The binder covered an exposed β-strand on its target, together with the flanking loops and one end of a lysine-rich helix. The target was 2-amino-4-hydroxy-6-hydroxymethyldihydropteridine pyrophosphokinase from Balneolaceae, and the design was a 72-residue minibinder. All structures and mutation effects were computed, and none was measured in the laboratory.

Target sequence: MATVVVALGSNVGNRHQHLMDAAEFLEELSVQPLRKSSIFITAPVGPSTRDFYNAVVVMTTNKNPKPLIKNFKDFEQQHGRSANQPKWSARTIDLDIISYGDLVIQTYNLIIPHPEYRKRLFVLTPLAEVIPDWNDPQTGTSITELTSEAPELRLEKTDLRW

Starting binder: MTFTIKVVFPDGSTLEVRVYASKGKAVPYKVLVKPEDDDDDDNDDYWEVEIYYVRVGGKLIPKYRILRKVRL

A model of the two together, with the target as the first chain:
């Protein structure tokens, strides 16, 4: 059984509901109850980007990384689609594995820990909330140091329940 | 700090691996890797590779060694 840190993001439709739907899905996959961060709002950086709702959850699993990723991809592809929407419609929710236990994996199709998470305050800030003594599995770097080195980004913690 | 190194596997195939060194610390670590042509959904076999660092003229140079095969 491995502990998995999952990042969630949504910037289309009812973003709060999309995070709640994803939490329900992850709860059904998890062996133990989820630990969930607060929901944070990330101000858009591009002219055509809405604010993201971002959060982190900690789940547990007996699945290896690739089967777990397949479950995430299947959920992402099907969530929020109506029969009338094109298959190439914008994704309502993003799910990313940030870390899988202490594993460090780099293959063509799989990189764990997530290759960009160290630069993403919208991951690091909620992660620090749920695991304040977390260390990077690859480098041993503390969450405090990772957060201090990441590019600045305006984040707002919400009181939204989920 | 990040670097990229090219790992050469026993069969001659390669993979570019992103290598991290934390500020002021260059601690060896292990990474599970495999060649691109072996990276399918049903393959749980990996090479365990150690990343380590040497100082050459004050510069920190990443190196690797292939340790063993690992099955997840």
């Amino acid at each position: 059984m491995a502990t998995v840190v999952v990042a969630l993001g949504s910037n289309v439709g009812n973003r709060h509901q999309h995070l709640m739907d994803a939490a329900e899905f992850l709860e059904e996959l998890s062996v133990q109850p989820l630990r969930k961060s607060s929901i944070f709002i990330t101000a858009p950086v591009g002219p055509s980007t809405r604010d993201f709702y971002n959060a982190v959850v900690v789940m547990t699993t007996n699945k290896n990384p690739k089967p777990l990723i397949k479950n995430f991809k299947d959920f992402e592809q099907q969530h929020g689609r109506s029969a009338n929407q094109p298959k190439w419609s914008a994704r309502t929710i993003d799910l990313d594995i940030i870390s899988y236990g202490d594993l460090v994996i780099q293959t063509y199709n799989l990189i764990i820990p997530h290759p960009e998470y160290r630069k993403r305050l919208f991951v690091l800030t909620p992660l620090a909330e749920v695991i304040p003594d977390w260390n990077d599995p690859q480098t041993g770097t503390s969450i405090t140091e990772l957060t201090s080195e990441a590019p600045e980004l305006r984040l707002e913690k919400t009181d939204l329940r989920w | 700090m990040t670097f990229t190194i090219k790992v050469v596997f026993p069969d001659g195939s390669t993979l570019e691996v992103r290598v991290y060194a934390s500020k002021g610390k260059a601690v060896p670590y292990k990474v599970l890797v495999k060649p691109e042509d072996d990276d399918d959904d049903d393959n749980d076999d990996y090479w365990e590779v150690e990343i380590y660092y040497v100082r050459v003229g004050g510069k920190l140079i990443p190196k690797y060694r292939i340790l063993r095969k690992v099955r997840l």

Each round mutated the baseline, meaning the best design up to that point. Mutations were carried forward only when they improved on it.

## Round 1: Tyr29Phe + Lys34Pro

Binder Tyr29 hydrogen-bonded to target Gln138, while Lys34 rested against target Thr107, near the like-charged Lys66. Predicted affinity fell sharply. No reliable binding pose emerged. Proline may have distorted the binder's third strand, or the tyrosine's lost hydroxyl may have mattered.

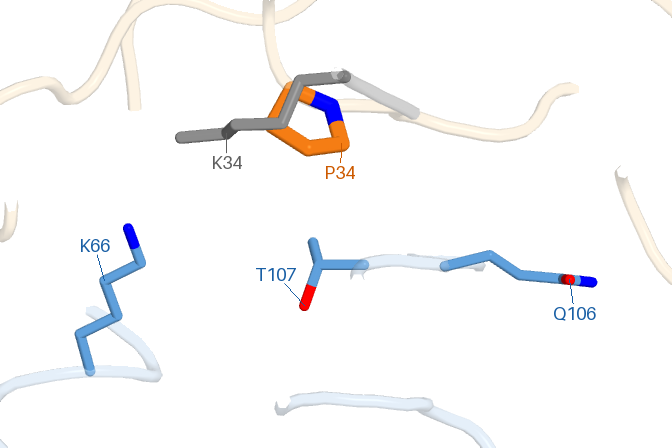
Lys34Pro, with the old side chain in gray, the new one in orange, and target Lys66, Gln106 and Thr107 in blue. Only one of the repeated predictions is pictured each time, with dashes for its possible hydrogen bonds; some don't hold up in repeat predictions, and the text doesn't count them.

## Round 2: Asp39Ile + Leu72Thr

Binder Asp39 formed a salt bridge with target Lys66 and hydrogen bonds to Thr107, Tyr108 and Asn109, and Leu72 touched target Leu103. The pair was predicted to weaken binding. Ile39 contacted only target Tyr108, and Thr72 hardly reached the surface. Either the lost polar network or the lost leucine packing could have been responsible.

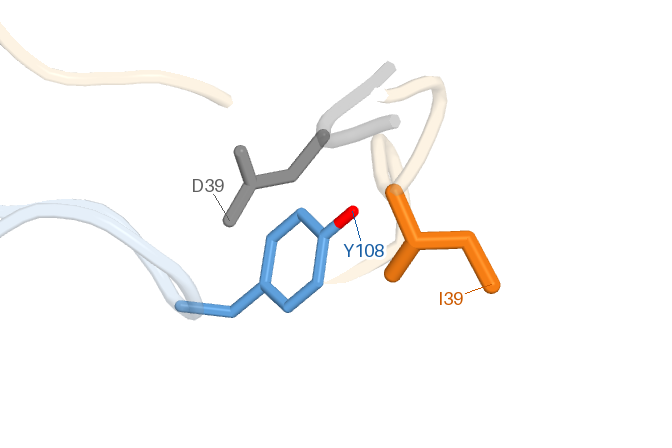
Asp39Ile beside target Tyr108, with the old binder overlaid on the new pose.

## Round 3: Tyr20Gln + Val33His

Binder Tyr20 lay against target Arg118, Gln138 and Thr139, and Val33 against target Gln106. Predicted affinity fell. His33 gained a hydrogen bond to the Gln106 backbone, but Gln20 only grazed Thr139. The new bond probably did not repay the lost packing.

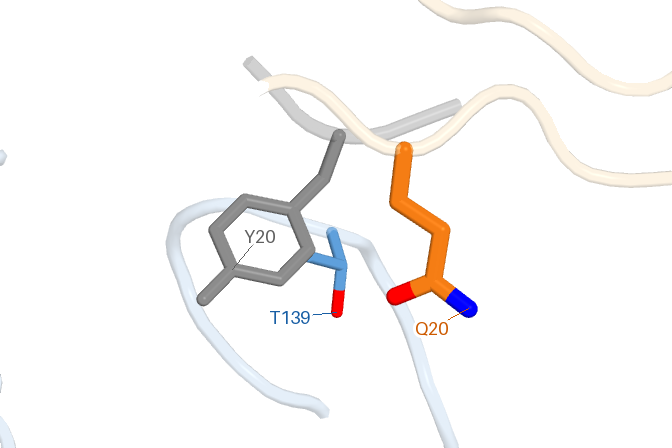
Tyr20Gln beside target Thr139, with the old binder overlaid on the new pose.

## Round 4: Asp39Phe + Asp40Pro

Binder Asp39 held its polar network, and the backbone of Asp40 hydrogen-bonded to target Lys66. Replacing both left predicted affinity about the same. Neither new residue kept a stable target contact, suggesting that these loop interactions were worth less than they appeared, although new packing between binder Tyr29 and target Val104 may have compensated.

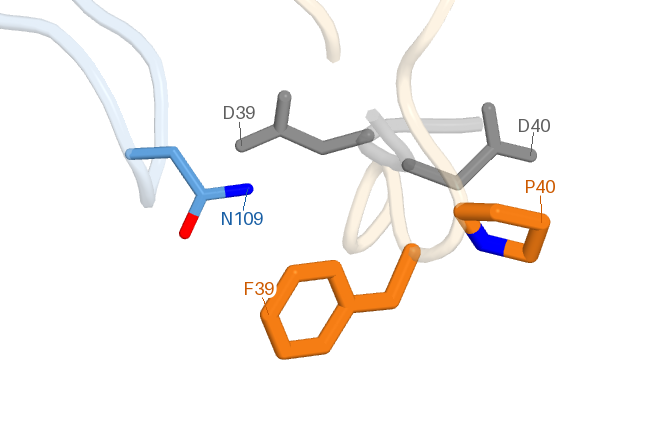
Asp39Phe + Asp40Pro near target Asn109, with the old binder overlaid on the new pose.

## Round 5: Leu32Ile + Asp39Ser

Binder Leu32 paired its backbone with target Val104 and Gln106 and touched Ile105, while Asp39 bridged to target Lys66. Predicted binding was essentially unchanged. Ile32 preserved the pairing and also reached target Leu103, whereas Ser39 disengaged. The pose shifted, bringing binder Tyr46 and Leu72 to target Lys66, so gains may have balanced losses.

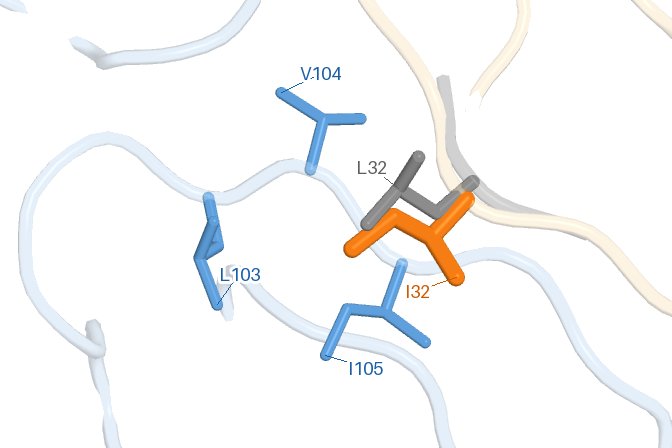
Leu32Ile with target Leu103, Val104 and Ile105.

## Round 6: Arg18Glu

Binder Arg18 made a salt bridge with target Glu116 and a backbone hydrogen bond to Gln106. With the charge reversed, predicted affinity rose, and Glu18 entered the baseline. It only brushed Gln106, so the local contacts did not explain the gain. An indirect effect was possible, since binder Asp41 acquired hydrogen bonds to target Lys66, Tyr108 and Asn109.

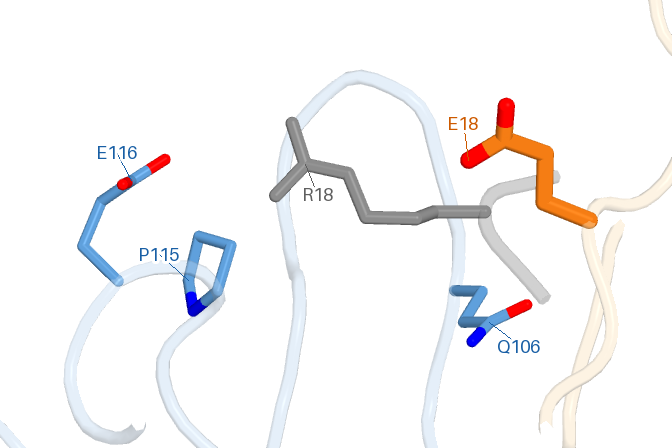
Arg18Glu with target Gln106, Pro115 and Glu116.

## Round 7: Asn43Asp + Asp44Pro

Both binder loop residues had only marginal contact with target Lys66. The mutations were predicted to weaken binding greatly. Asp43 remained marginal and Pro44 made no lasting contact, which did little to account for the drop. Proline may have restricted the loop's shape.

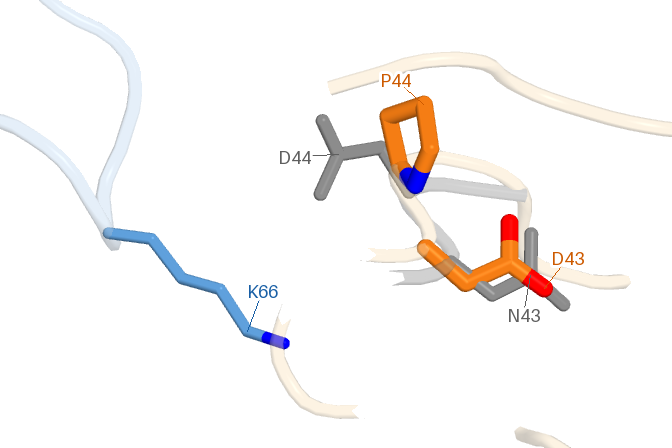
Asn43Asp + Asp44Pro near target Lys66.

## Round 8: Val31Ile + Tyr46Phe

Binder Val31 sat against target Val104 and Gln106, and Tyr46 against target Ile105 and Thr107. The result was a fall in predicted affinity. Ile31 lost the Gln106 contact, while Phe46 kept both neighbours. The larger residue may have fitted poorly at position 31, though a role for the missing hydroxyl could not be excluded.

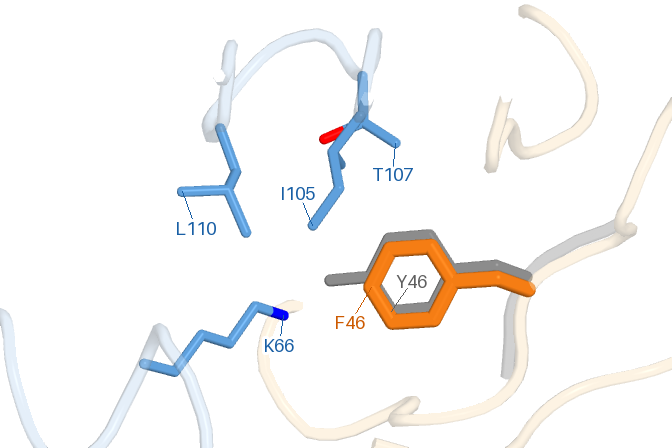
Tyr46Phe with target Lys66, Ile105, Thr107 and Leu110.

## Round 9: Leu32Val + Asp39Thr

Binder Leu32 paired with the target strand and touched its Ile105, while Asp39 by now only skimmed target Tyr108. Modelled binding weakened. Val32 retained the leucine's contacts, and Thr39 engaged Tyr108. Elsewhere, binder Tyr29 lost its hydrogen bond to target Gln138. That loss, or the smaller hydrophobic surface of valine, may have contributed.

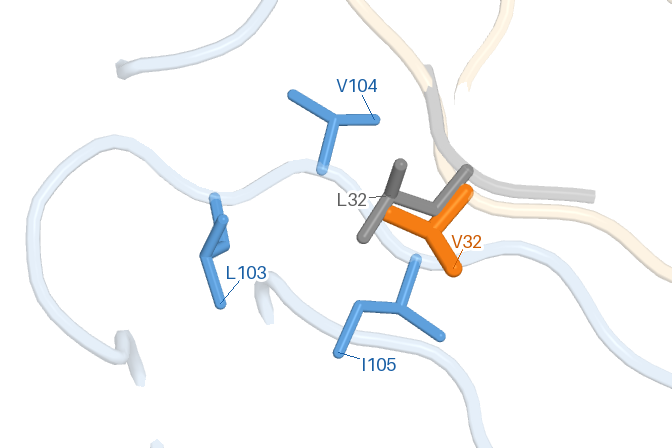
Leu32Val with target Leu103, Val104 and Ile105.

## Round 10: Tyr20Arg + Asp41Glu

In this baseline, binder Tyr20 scarcely reached target Gln138 and Thr139, and Asp41 hydrogen-bonded to target Lys66, Tyr108 and Asn109. The pair was predicted to strengthen binding, and both mutations were kept. Arg20 packed against target Arg118, Gln138 and Thr139 despite the nearby like charge, and binder Lys23 gained a salt bridge to target Glu149. Because Glu41 lost the aspartate's bonds, arginine's long reach seemed the likelier cause, but it was not tested alone.

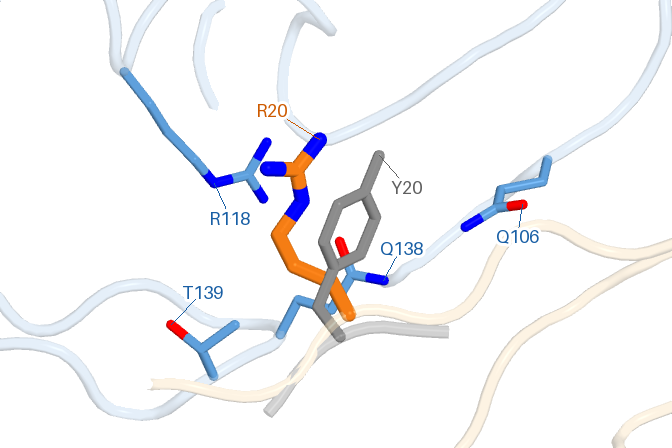
Tyr20Arg with target Gln106, Arg118, Gln138 and Thr139.

## Round 11: Tyr29Asn

Binder Tyr29 lay across target Val104 and Gln138 and hydrogen-bonded to the latter. Predicted affinity fell steeply. Asn29 bonded to the Gln138 backbone but packed against neither residue. This single mutation suggested that a small polar group could not substitute for the ring.

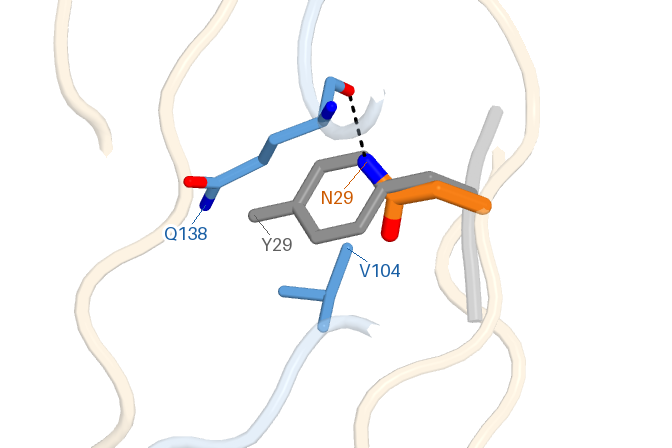
Tyr29Asn with target Val104 and Gln138.

## Round 12: Ala21Leu + Leu32Phe

Binder Ala21 grazed target Thr139, and Leu32 rested on target Ile105 within the strand pairing. Together the mutations were predicted to weaken binding severely. Leu21 found no stable partner, while Phe32 kept the pairing and added target Leu103. The contacts offered no clear cause, although extra bulk at either position may have strained the fit.

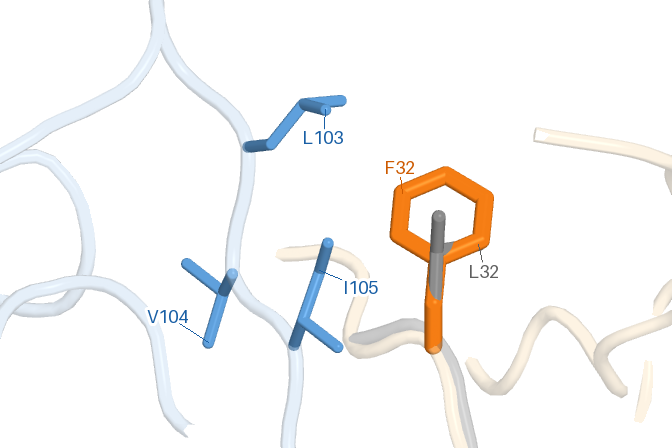
Leu32Phe with target Leu103, Val104 and Ile105.

## Round 13: Glu41Val

Binder Glu41 made only glancing contact with target Lys66, Tyr108 and Asn109. Predicted affinity held steady. Val41 was just as loosely engaged, so neither side chain appeared to contribute much.

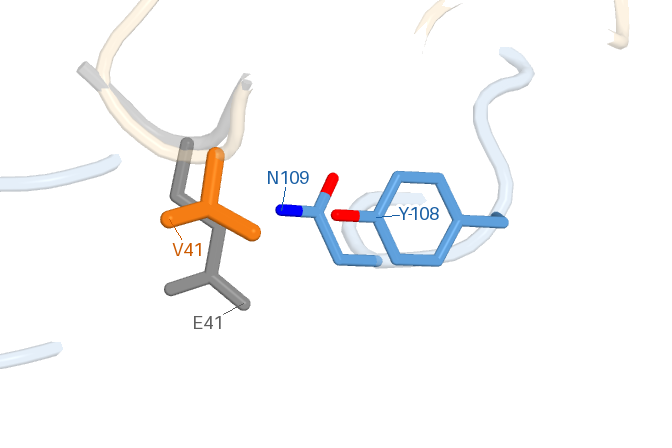
Glu41Val near target Tyr108 and Asn109.

## Round 14: Val31Thr + Lys34Leu

Binder Val31 touched target Val104 and Gln106, and Lys34 lay on target Thr107, close to Lys66. There was no appreciable change in predicted binding. Thr31 hydrogen-bonded to both of the valine's partners, and Leu34 kept the Thr107 contact without the like charge. Any benefit may have been offset by losses elsewhere, including the bridge from binder Lys23 to target Glu149.

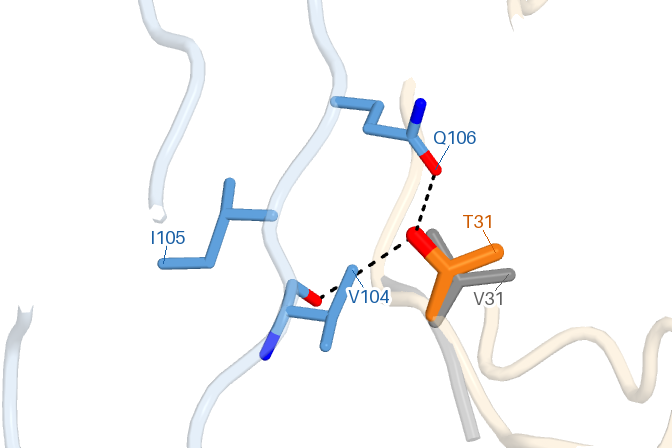
Val31Thr with target Val104, Ile105 and Gln106.

## Round 15: Lys34Gln + Glu41Tyr

Binder Lys34 still sat near target Lys66, and Glu41 still made little contact. Predicted affinity rose, and this design became the baseline. Gln34 hydrogen-bonded to Lys66 while staying against target Thr107. Tyr41 spread over target Lys66, Ile69, Lys70 and Lys73 on the helix, as well as Asn109. Relief of repulsion and packing of the ring against the lysines' hydrocarbon stems plausibly both helped, but their shares could not be separated.

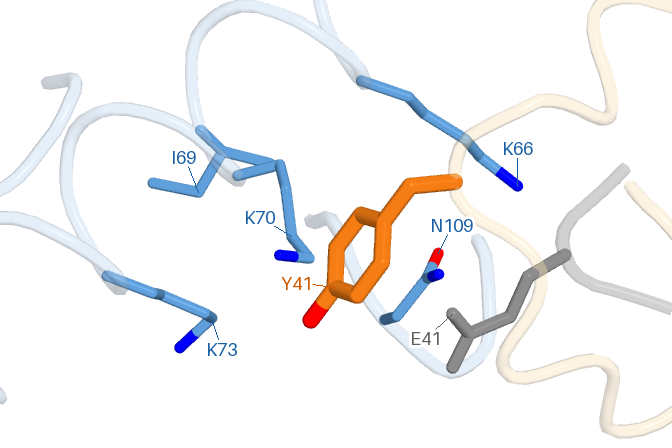
Glu41Tyr with target Lys66, Ile69, Lys70, Lys73 and Asn109, with the old binder overlaid on the new pose.

## Round 16: Val27Pro

Binder Val27, in a loop, lightly touched target Thr139. Predicted affinity stayed about level, and the baseline was retained. Pro27 was equally peripheral, which probably explained the tolerance.

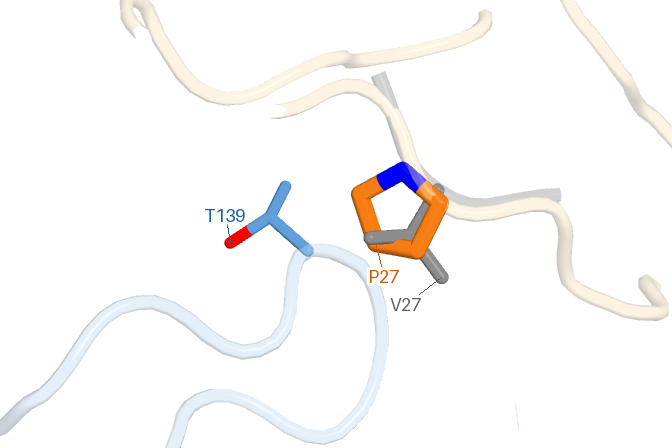
Val27Pro near target Thr139.

The best design was the baseline from round 15, carrying Arg18Glu + Tyr20Arg + Lys34Gln + Asp41Tyr relative to the start. Its predicted affinity was far higher than the starting binder's, and its interface was modelled with confidence.

Final binder: MTFTIKVVFPDGSTLEVEVRASKGKAVPYKVLVQPEDDDDYDNDDYWEVEIYYVRVGGKLIPKYRILRKVRL

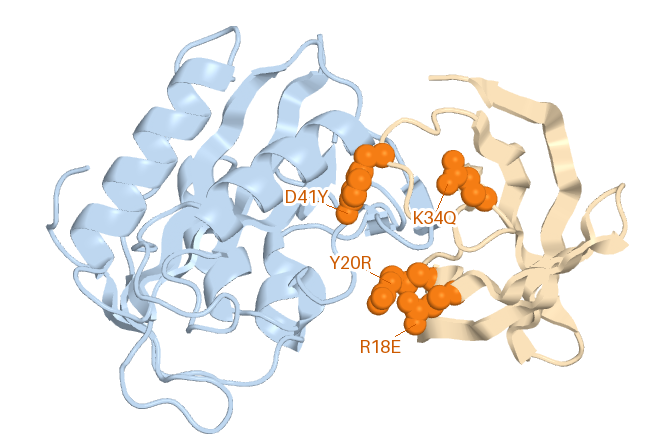
The whole final complex, with the target in pale blue, the binder in pale orange, and side chains that differ from the start as orange spheres.

Overall, the predictions favored a binder strand paired with target Val104 and Gln106 through the backbone of position 32. Leucine suited that position and isoleucine was tolerated, while position 31 accepted the compact valine or threonine. Tyrosine at binder position 29, covering target Val104 and Gln138, was the clearest side-chain requirement.

Around this core, the favored binder had a long side chain at position 20 reaching target Arg118, Gln138 and Thr139, a neutral hydrogen-bonding partner for target Lys66 at position 34, and an aromatic ring at position 41 against the target helix. Each of these arrived alongside another mutation. Glutamate was preferred to arginine at position 18, for unclear reasons.

The predictions argued most directly against a small polar residue at binder position 29. On the weaker evidence of paired mutations, they also discouraged proline at 34 or 44, valine or phenylalanine at 32, isoleucine at 31 and glutamine at 20. The starting salt bridges from binder Arg18 and Asp39 appeared dispensable.